Engineer: The target is a type II toxin-antitoxin system RelE/ParE family toxin from Shewanella algae.

Target sequence: MNMNYSVVWEDDGVSDRLQHIEHLFENAGEAVAVKANNKVSSATDLLSASPYMGVGWSGKGRRLNIPALKISLFYSVDDEMKEVRISRMLHNSIRL

Starting nanobody, numbered sequentially along the chain: QVQLQESGGGLVQAGGSLRLSCAASGNISSFSIMGWYRQAPGKEREFVASITSDGGTDYADSVKGRFTISRDNAKNTVYLQMNSLKPEDTAVYYCAVYNDDDDDDVPPRLYWGQGTQVTVSS

Folding the sequences together gives this model.
Amino acid sequence: MNMNYSVVWEDDGVSDRLQHIEHLFENAGEAVAVKANNKVSSATDLLSASPYMGVGWSGKGRRLNIPALKISLFYSVDDEMKEVRISRMLHNSIRL
Amino acid sequence: QVQLQESGGGLVQAGGSLRLSCAASGNISSFSIMGWYRQAPGKEREFVASITSDGGTDYADSVKGRFTISRDNAKNTVYLQMNSLKPEDTAVYYCAVYNDDDDDDVPPRLYWGQGTQVTVSS
């Protein structure tokens, strides 16, 4: 039985992702920005298939590190709605 | 390419214990997350426990306090010590490895083992 969750980017997560990609585009060029955005999509595709593959974070929250980008996705899993909700995408140097 | 082999399943009475092992072959990065999932007949596969290479652990609520995950990085092996087993723990247990790297040309991968049957009789 295959269980695929929907990936839902919350408003702050959308803003984080756009800001990261725009920064890369401006400072490293389109090819770098596209590759980074695809890496984020690959990670969230895996979360859709296996929502708990990240680590536990604060409370019920979860974190998935993307080492190549030096960022982490912060997310929660709603098993009732079958959703992975991405709340933030932050550089690993930022403490929460 | 990573291949996973589980072992340690079997039949046990309620209240008993089992220890599962999963050996990974191939290249496993220091960013990897190893873990255990389970699937009972007719049910969806569910998360049981996970562990990072630096020892951070996470558990499903249903197994907290009864199951302990551990990892031997030198052997690329993850273990699940299952104590105080209940009939509702009966399932096929799957080892899983999420592998990613700090090389932006290496895509992340999720690998699964073939599973090992755990049966807990009342």
């Amino acid at each position: 039985m295959n269980m695929n969750y929907s990936v839902v980017w919350e408003d702050d997560g959308v803003s984080d992702r756009l800001q990261h990609i725009e920064h890369l585009f401006e400072n490293a060029g389109e090819a770098v920005a596209v590759k980074a955005n695809n890496k984020v999509s690959s990670a969230t595709d895996l979360l859709s298939a296996s929502p708990y593959m990240g680590v536990g974070w604060s409370g019920k929250g979860r974190r998935l590190n993307i080492p190549a980008l030096k960022i982490s996705l912060f997310y929660s899993v709603d098993d009732e709605m079958k959703e992975v909700r991405i709340s933030r995408m932050l550089h690993n140097s930022i403490r929460l | 390419q990573v291949q996973l082999q589980e072992s340690g399943g079997g039949l046990v009475q309620a209240g008993g214990s089992l220890r599962l092992s999963c050996a990974a072959s191939g290249n496993i990065s220091s960013f990897s997350i190893m873990g255990w999932y389970r699937q009972a007949p007719g049910k969806e596969r569910e998360f049981v426990a996970s562990i990072t290479s630096d020892g951070g652990t996470d558990y499903a609520d249903s197994v907290k306090g009864r199951f302990t995950i551990s990892r031997d990085n030198a052997k690329n092996t993850v273990y699940l010590q299952m104590n105080s087993l209940k009939p509702e723990d009966t399932a096929v247990y799957y080892c899983a490895v999420y592998n990613d790297d700090d090389d932006d040309d290496v895509p992340p991968r999720l690998y699964w083992g073939q599973g090992t049957q755990v049966t807990v009789s009342s």

Analyst: All structures and binding changes here are computed, not measured, and reflect how a model judges each variant's interface.

Engineer: My colleague expects the Ser30Arg, Asp100Ala, Asp101Thr mutant to bind more poorly than the starting nanobody. Do the predictions agree?

Analyst: No, it is predicted to bind more strongly and becomes the current lead. In CDR3, Ala100 gives up a salt bridge to target Lys39 but stays against Pro67, while Thr101 gains a backbone-to-backbone hydrogen bond with target Ala68. Binder Tyr98 now bonds to the target's Asn65 backbone. Binder Asp104 gains a salt bridge to target Lys35 and a backbone hydrogen bond to Lys39, which binder Val106 and Pro108 release. CDR1 position 30 has no lasting contact either way. Less crowded negative charge may help the loop settle, but no single mutation can be credited.

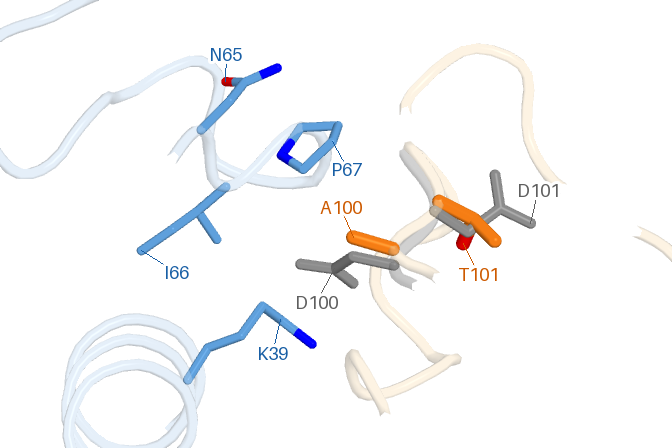
Asp100Ala and Asp101Thr, with old side chains gray, new ones orange, and target Lys39, Asn65, Ile66 and Pro67 blue. Throughout, dashed lines are the polar contacts of just the one model drawn; a bond that most other predictions lack is treated as absent in the text.

Engineer: How does Ser50Gln with Leu110Met fare against the current lead?

Analyst: It fares better in the predictions and is carried forward. In CDR2, serine only grazes target Gly54, whereas the longer glutamine hydrogen-bonds to the backbone of the target loop at Tyr52 and Gly54. In CDR3, Met110 rests on target Met53 as leucine does, and binder Asp104 adds a salt bridge to target Lys39. Either mutation could be responsible.

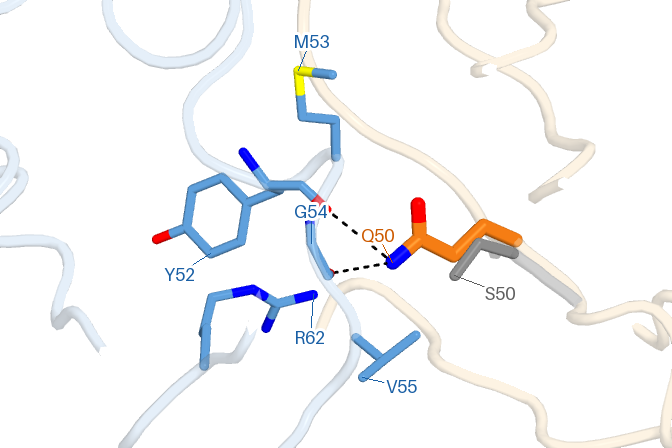
Ser50Gln beside target Tyr52, Met53 and Gly54.

Engineer: Does Tyr98Ile retain less affinity than the current lead?

Analyst: Yes, far less is predicted. Tyr98 in CDR3 lies against target Leu46, Met53 and Leu64 and hydrogen-bonds to the Asn65 backbone. With isoleucine, the model finds no reliable binding arrangement. A greasy side chain without the ring, reach or hydroxyl seems insufficient.

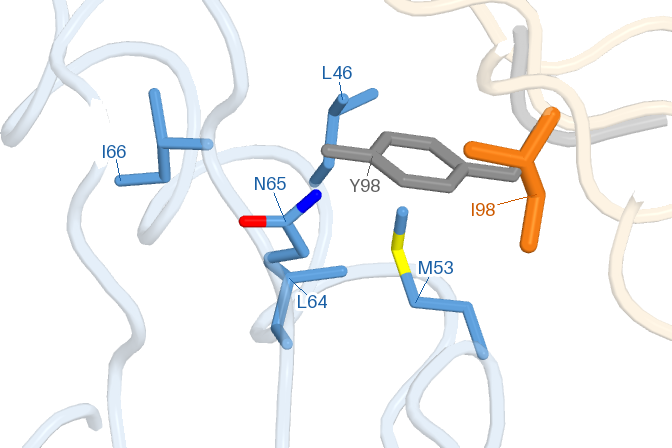
Tyr98Ile among target Leu46, Met53, Leu64 and Asn65.

Engineer: Is it true that Phe31Asp, Gln50Ser and Tyr98Leu together weaken binding?

Analyst: Yes, predicted binding falls sharply, with no trustworthy pose. The mutations remove the CDR1 ring lying on target Pro67, the glutamine that reaches the target backbone, and the tyrosine. Given the isoleucine result, losing Tyr98 might alone be enough.

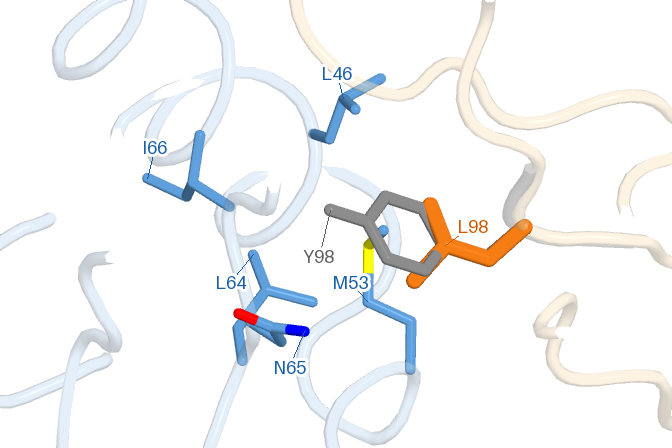
Tyr98Leu, laid onto the earlier design's pose, near target Leu46, Met53 and Leu64.

Engineer: How does the Thr52Pro, Ala100Thr, Thr101Val mutant do?

Analyst: Much worse in the model, which cannot place it with confidence. In the current lead, Thr52 of CDR2 brushes target Val55, Ala100 meets target Pro67, and Thr101 bonds to target Ala68. Proline could distort CDR2, or the new branched side chains could unsettle CDR3. The cause remains open.

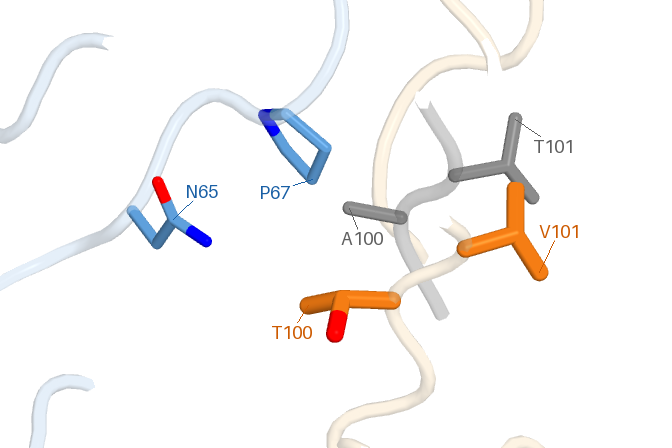
Ala100Thr and Thr101Val near target Asn65 and Pro67.

Engineer: Does Ile33Arg with Pro108Asn hold less affinity?

Analyst: Yes, much less, as modelled. Arg33 in CDR1 keeps isoleucine's contact with target Val55 and adds a hydrogen bond to the Met53 backbone. Asn108 in CDR3 stays peripheral, like proline. However, binder Gln50 loses its bond to target Tyr52, and binder Tyr98 its bond to target Asn65. The new bond may come at the expense of established ones.

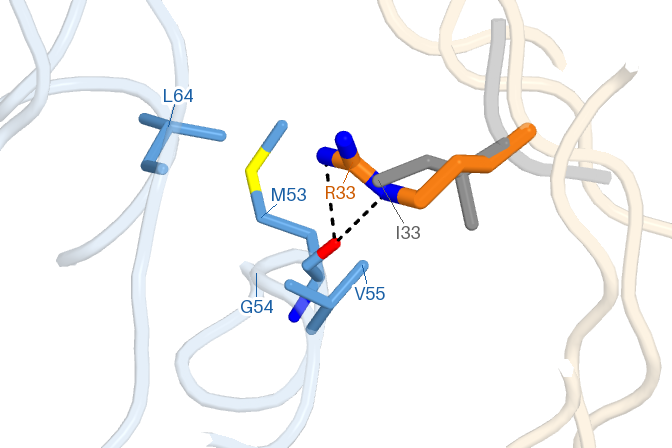
Ile33Arg beside target Met53, Gly54 and Val55.

Engineer: My colleague thinks Thr101Met with Asp105Leu binds more poorly. Is that so?

Analyst: Yes, the prediction is weaker. Met101 only skims target Pro67 and Ala68, without threonine's backbone bond. Leu105 cannot replace aspartate's salt bridge to target Lys35 and finds no stable partner. Binder Asp104 also loses its backbone bond to target Lys39. CDR3 seems to trade polar attachments for little in return.

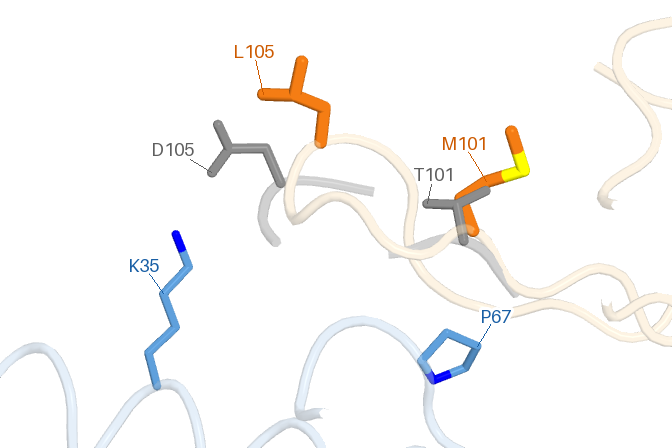
Thr101Met and Asp105Leu with target Lys35 and Pro67.

Engineer: How does Asp58Ser compare with the current lead?

Analyst: It is predicted to fare worse. Asp58 in CDR2 forms a salt bridge with Arg62 on a target strand. Serine still hydrogen-bonds to that arginine, and binder Thr52 moves against target Val55, but these do not compensate. As this is a lone mutation, it suggests the negative charge matters.

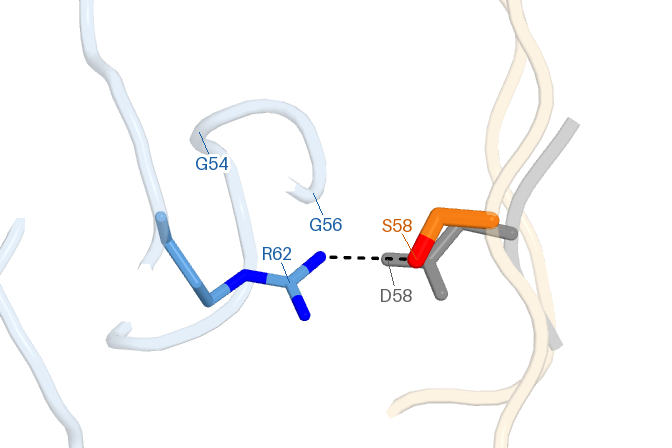
Asp58Ser near target Gly54, Gly56 and Arg62.

Engineer: Is affinity lower with Asp58Ile, Asp105Asn and Arg109Thr?

Analyst: Yes, expected affinity drops steeply, and no convincing complex emerges. The aspartates that pair with target Arg62 and Lys35 are both neutralized, while Arg109 in CDR3 only brushes target Leu46 to begin with. Lost charge pairing is plausible, though the effects cannot be separated.

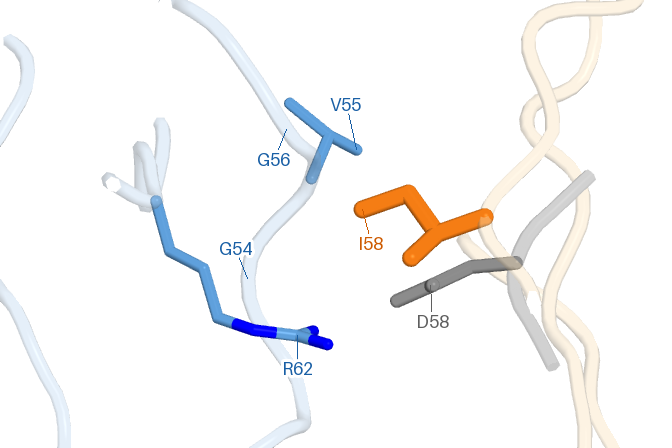
Asp58Ile near target Val55, Gly56 and Arg62.

Engineer: Would my colleague be justified in expecting poorer binding from Thr52Phe with Asp104Tyr?

Analyst: Yes, it is predicted to be far poorer, with the pose left uncertain. Asp104 bridges Lys35 and Lys39 on a target helix, which a neutral tyrosine cannot do. Phenylalanine also adds bulk where Thr52 just reaches target Val55. Either could be at fault.

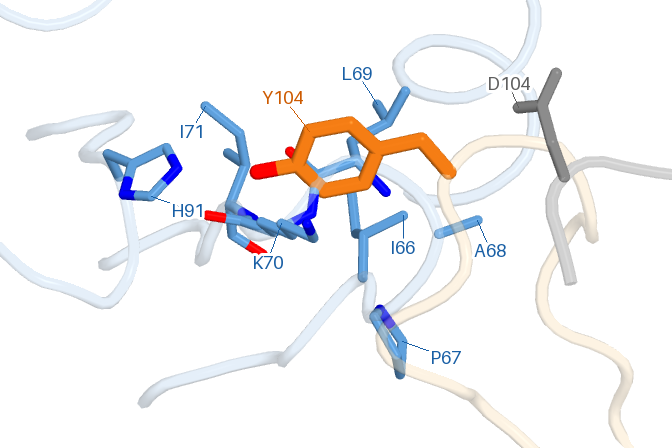
Asp104Tyr, laid onto the earlier design's pose, near target Pro67, Ala68, Leu69 and Lys70.

Engineer: How do Phe31Ser, Ala100Asp and Met110Leu fare together?

Analyst: Far worse in the predictions, without a dependable pose. Phe31 and Ala100 both lie against target Pro67, and Met110 against target Met53. Asp100 and Leu110 are compatible with the starting complex, which casts suspicion on losing the Phe31 ring, though no mutant tests that alone.

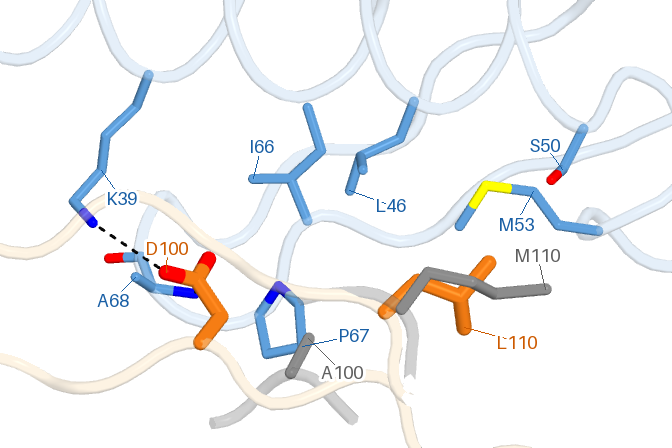
Met110Leu and Ala100Asp with target Lys39, Met53 and Pro67.

Engineer: Does Tyr98Glu retain less affinity?

Analyst: Yes, far less is predicted, and the model cannot settle on a placement. Glutamate offers a charge where tyrosine's ring meets hydrophobic target Leu46, Met53 and Leu64. Alongside isoleucine and leucine, this suggests the site wants a ring and a hydrogen-bond donor.

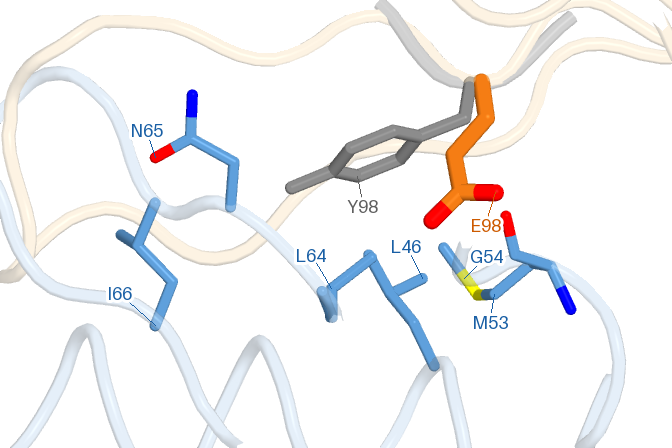
Tyr98Glu, laid onto the earlier design's pose, among target Leu46, Met53, Leu64 and Asn65.

Engineer: My colleague thinks Pro108Leu binds more poorly than the current lead. Is that true?

Analyst: No, it is predicted to bind much more strongly and becomes the current lead. Proline hardly reaches target Leu46, whereas leucine nestles against Lys39 and Ala43 on the target helix. Binder Val106 also regains its backbone hydrogen bond to Lys39. Leucine probably suits the nonpolar surface formed by alanine and lysine's hydrocarbon stem, and removing proline may let the loop adjust.

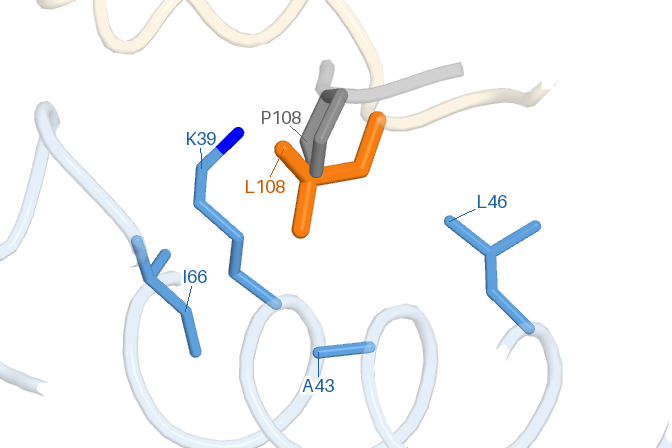
Pro108Leu beside target Lys39, Ala43 and Leu46.

Engineer: Briefly, how does Asp102Tyr fare?

Analyst: Much worse, as computed. Asp102 in CDR3 sits against target Pro67, but tyrosine makes no lasting contact and the nanobody shifts. Binder Phe31 gains contact with target Ala68, and binder Ile33 with target Asn65 and Pro67. Meanwhile, framework Phe47 leaves target Tyr52, and binder Gln50 loses its hydrogen bonds. The ring may not fit the original arrangement.

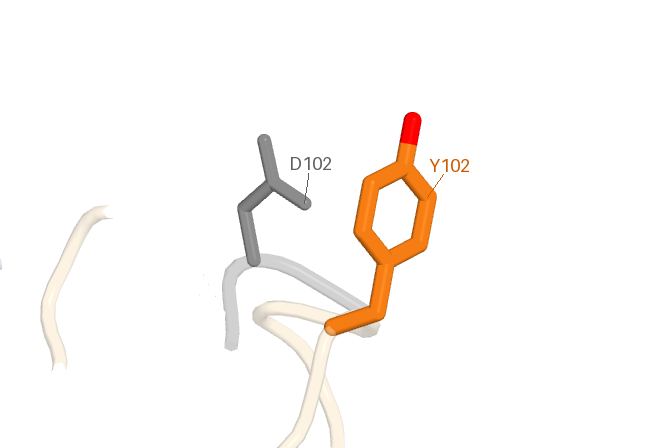
Asp102Tyr, with the old binder laid onto the new pose and no target residue close enough to draw.

Engineer: Does Gln50Ser with Met110Leu retain less affinity?

Analyst: No, predicted affinity is about the same, so the current lead stays. Ser50 gives up the bonds to the target's Tyr52 and Gly54 backbone, Leu110 still meets target Met53, and binder Ile33 gains contact with target Gly54 and Val55. This reverses an earlier gain at no clear cost, so with Leu108 present that pair appears dispensable.

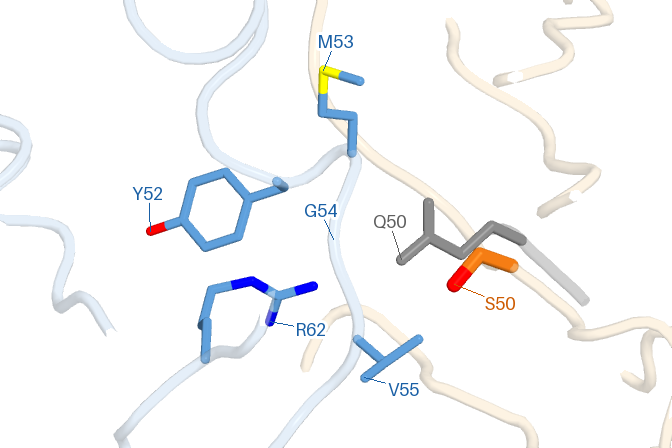
Gln50Ser beside target Tyr52, Gly54 and Val55.

Engineer: Is it true that Gln50Phe, Thr52Ile and Leu108Trp together bind more poorly?

Analyst: Yes, far more poorly in the model, with no credible pose. Phenylalanine cannot make glutamine's hydrogen bonds, isoleucine enlarges the residue beside target Val55, and tryptophan may overfill leucine's place at target Lys39 and Ala43. Since Ser50 is tolerated, crowding seems likelier than lost bonds alone.

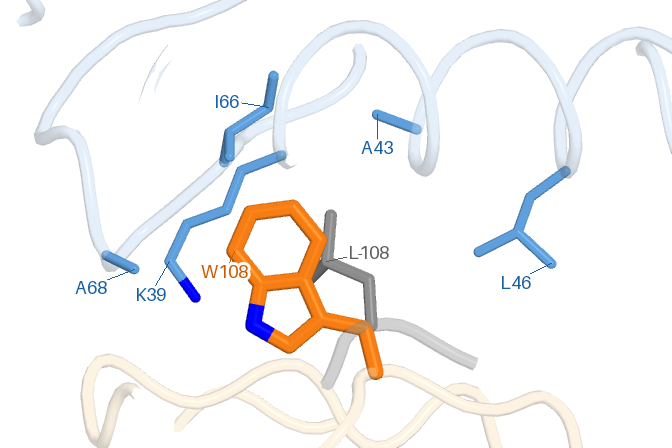
Leu108Trp near target Lys39, Ala43 and Leu46.

Engineer: Which design is best overall?

Analyst: The one carrying Ser30Arg, Ser50Gln, Asp100Ala, Asp101Thr, Pro108Leu and Leu110Met. It has a confidently modelled interface and is predicted to bind far better than the start.

Final sequence: QVQLQESGGGLVQAGGSLRLSCAASGNISRFSIMGWYRQAPGKEREFVAQITSDGGTDYADSVKGRFTISRDNAKNTVYLQMNSLKPEDTAVYYCAVYNATDDDDVPLRMYWGQGTQVTVSS

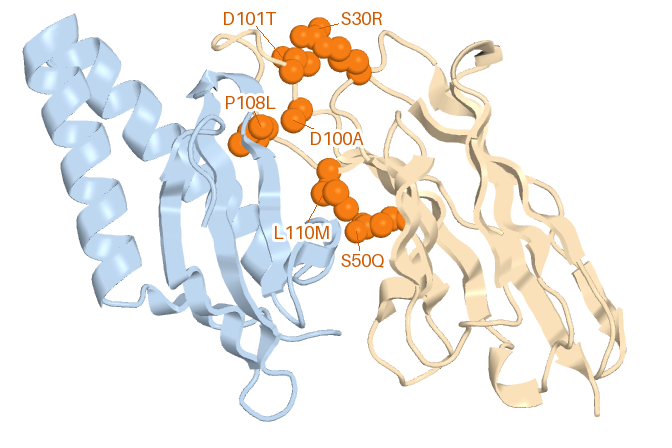
The final complex, with the target pale blue, the binder pale orange, and side chains that differ from the start as orange spheres.

Engineer: What does this target want from a binder?

Analyst: The predictions favor Tyr98 against target Leu46, Met53 and Leu64, and a medium-sized hydrophobic residue, Leu108, against target Lys39 and Ala43. They favor acidic partners for the target's positive charges: Asp58 for Arg62 and, on evidence from combined mutations, Asp104 and Asp105 for the Lys35 and Lys39 patch. Around target Pro67 and Ala68, they favor binder Phe31 with compact Ala100, Thr101 and Asp102, although only position 102 is tested alone. Binder positions 50 and 110 allow some choice, with the glutamine and methionine pair comparable to serine and leucine.

The predictions argue against replacing Tyr98 with an aliphatic or acidic residue, neutralizing the salt-bridging aspartates, or putting a bulky ring at binder position 102. Less certainly, they also disfavor large rings at binder positions 50, 52, 104 and 108.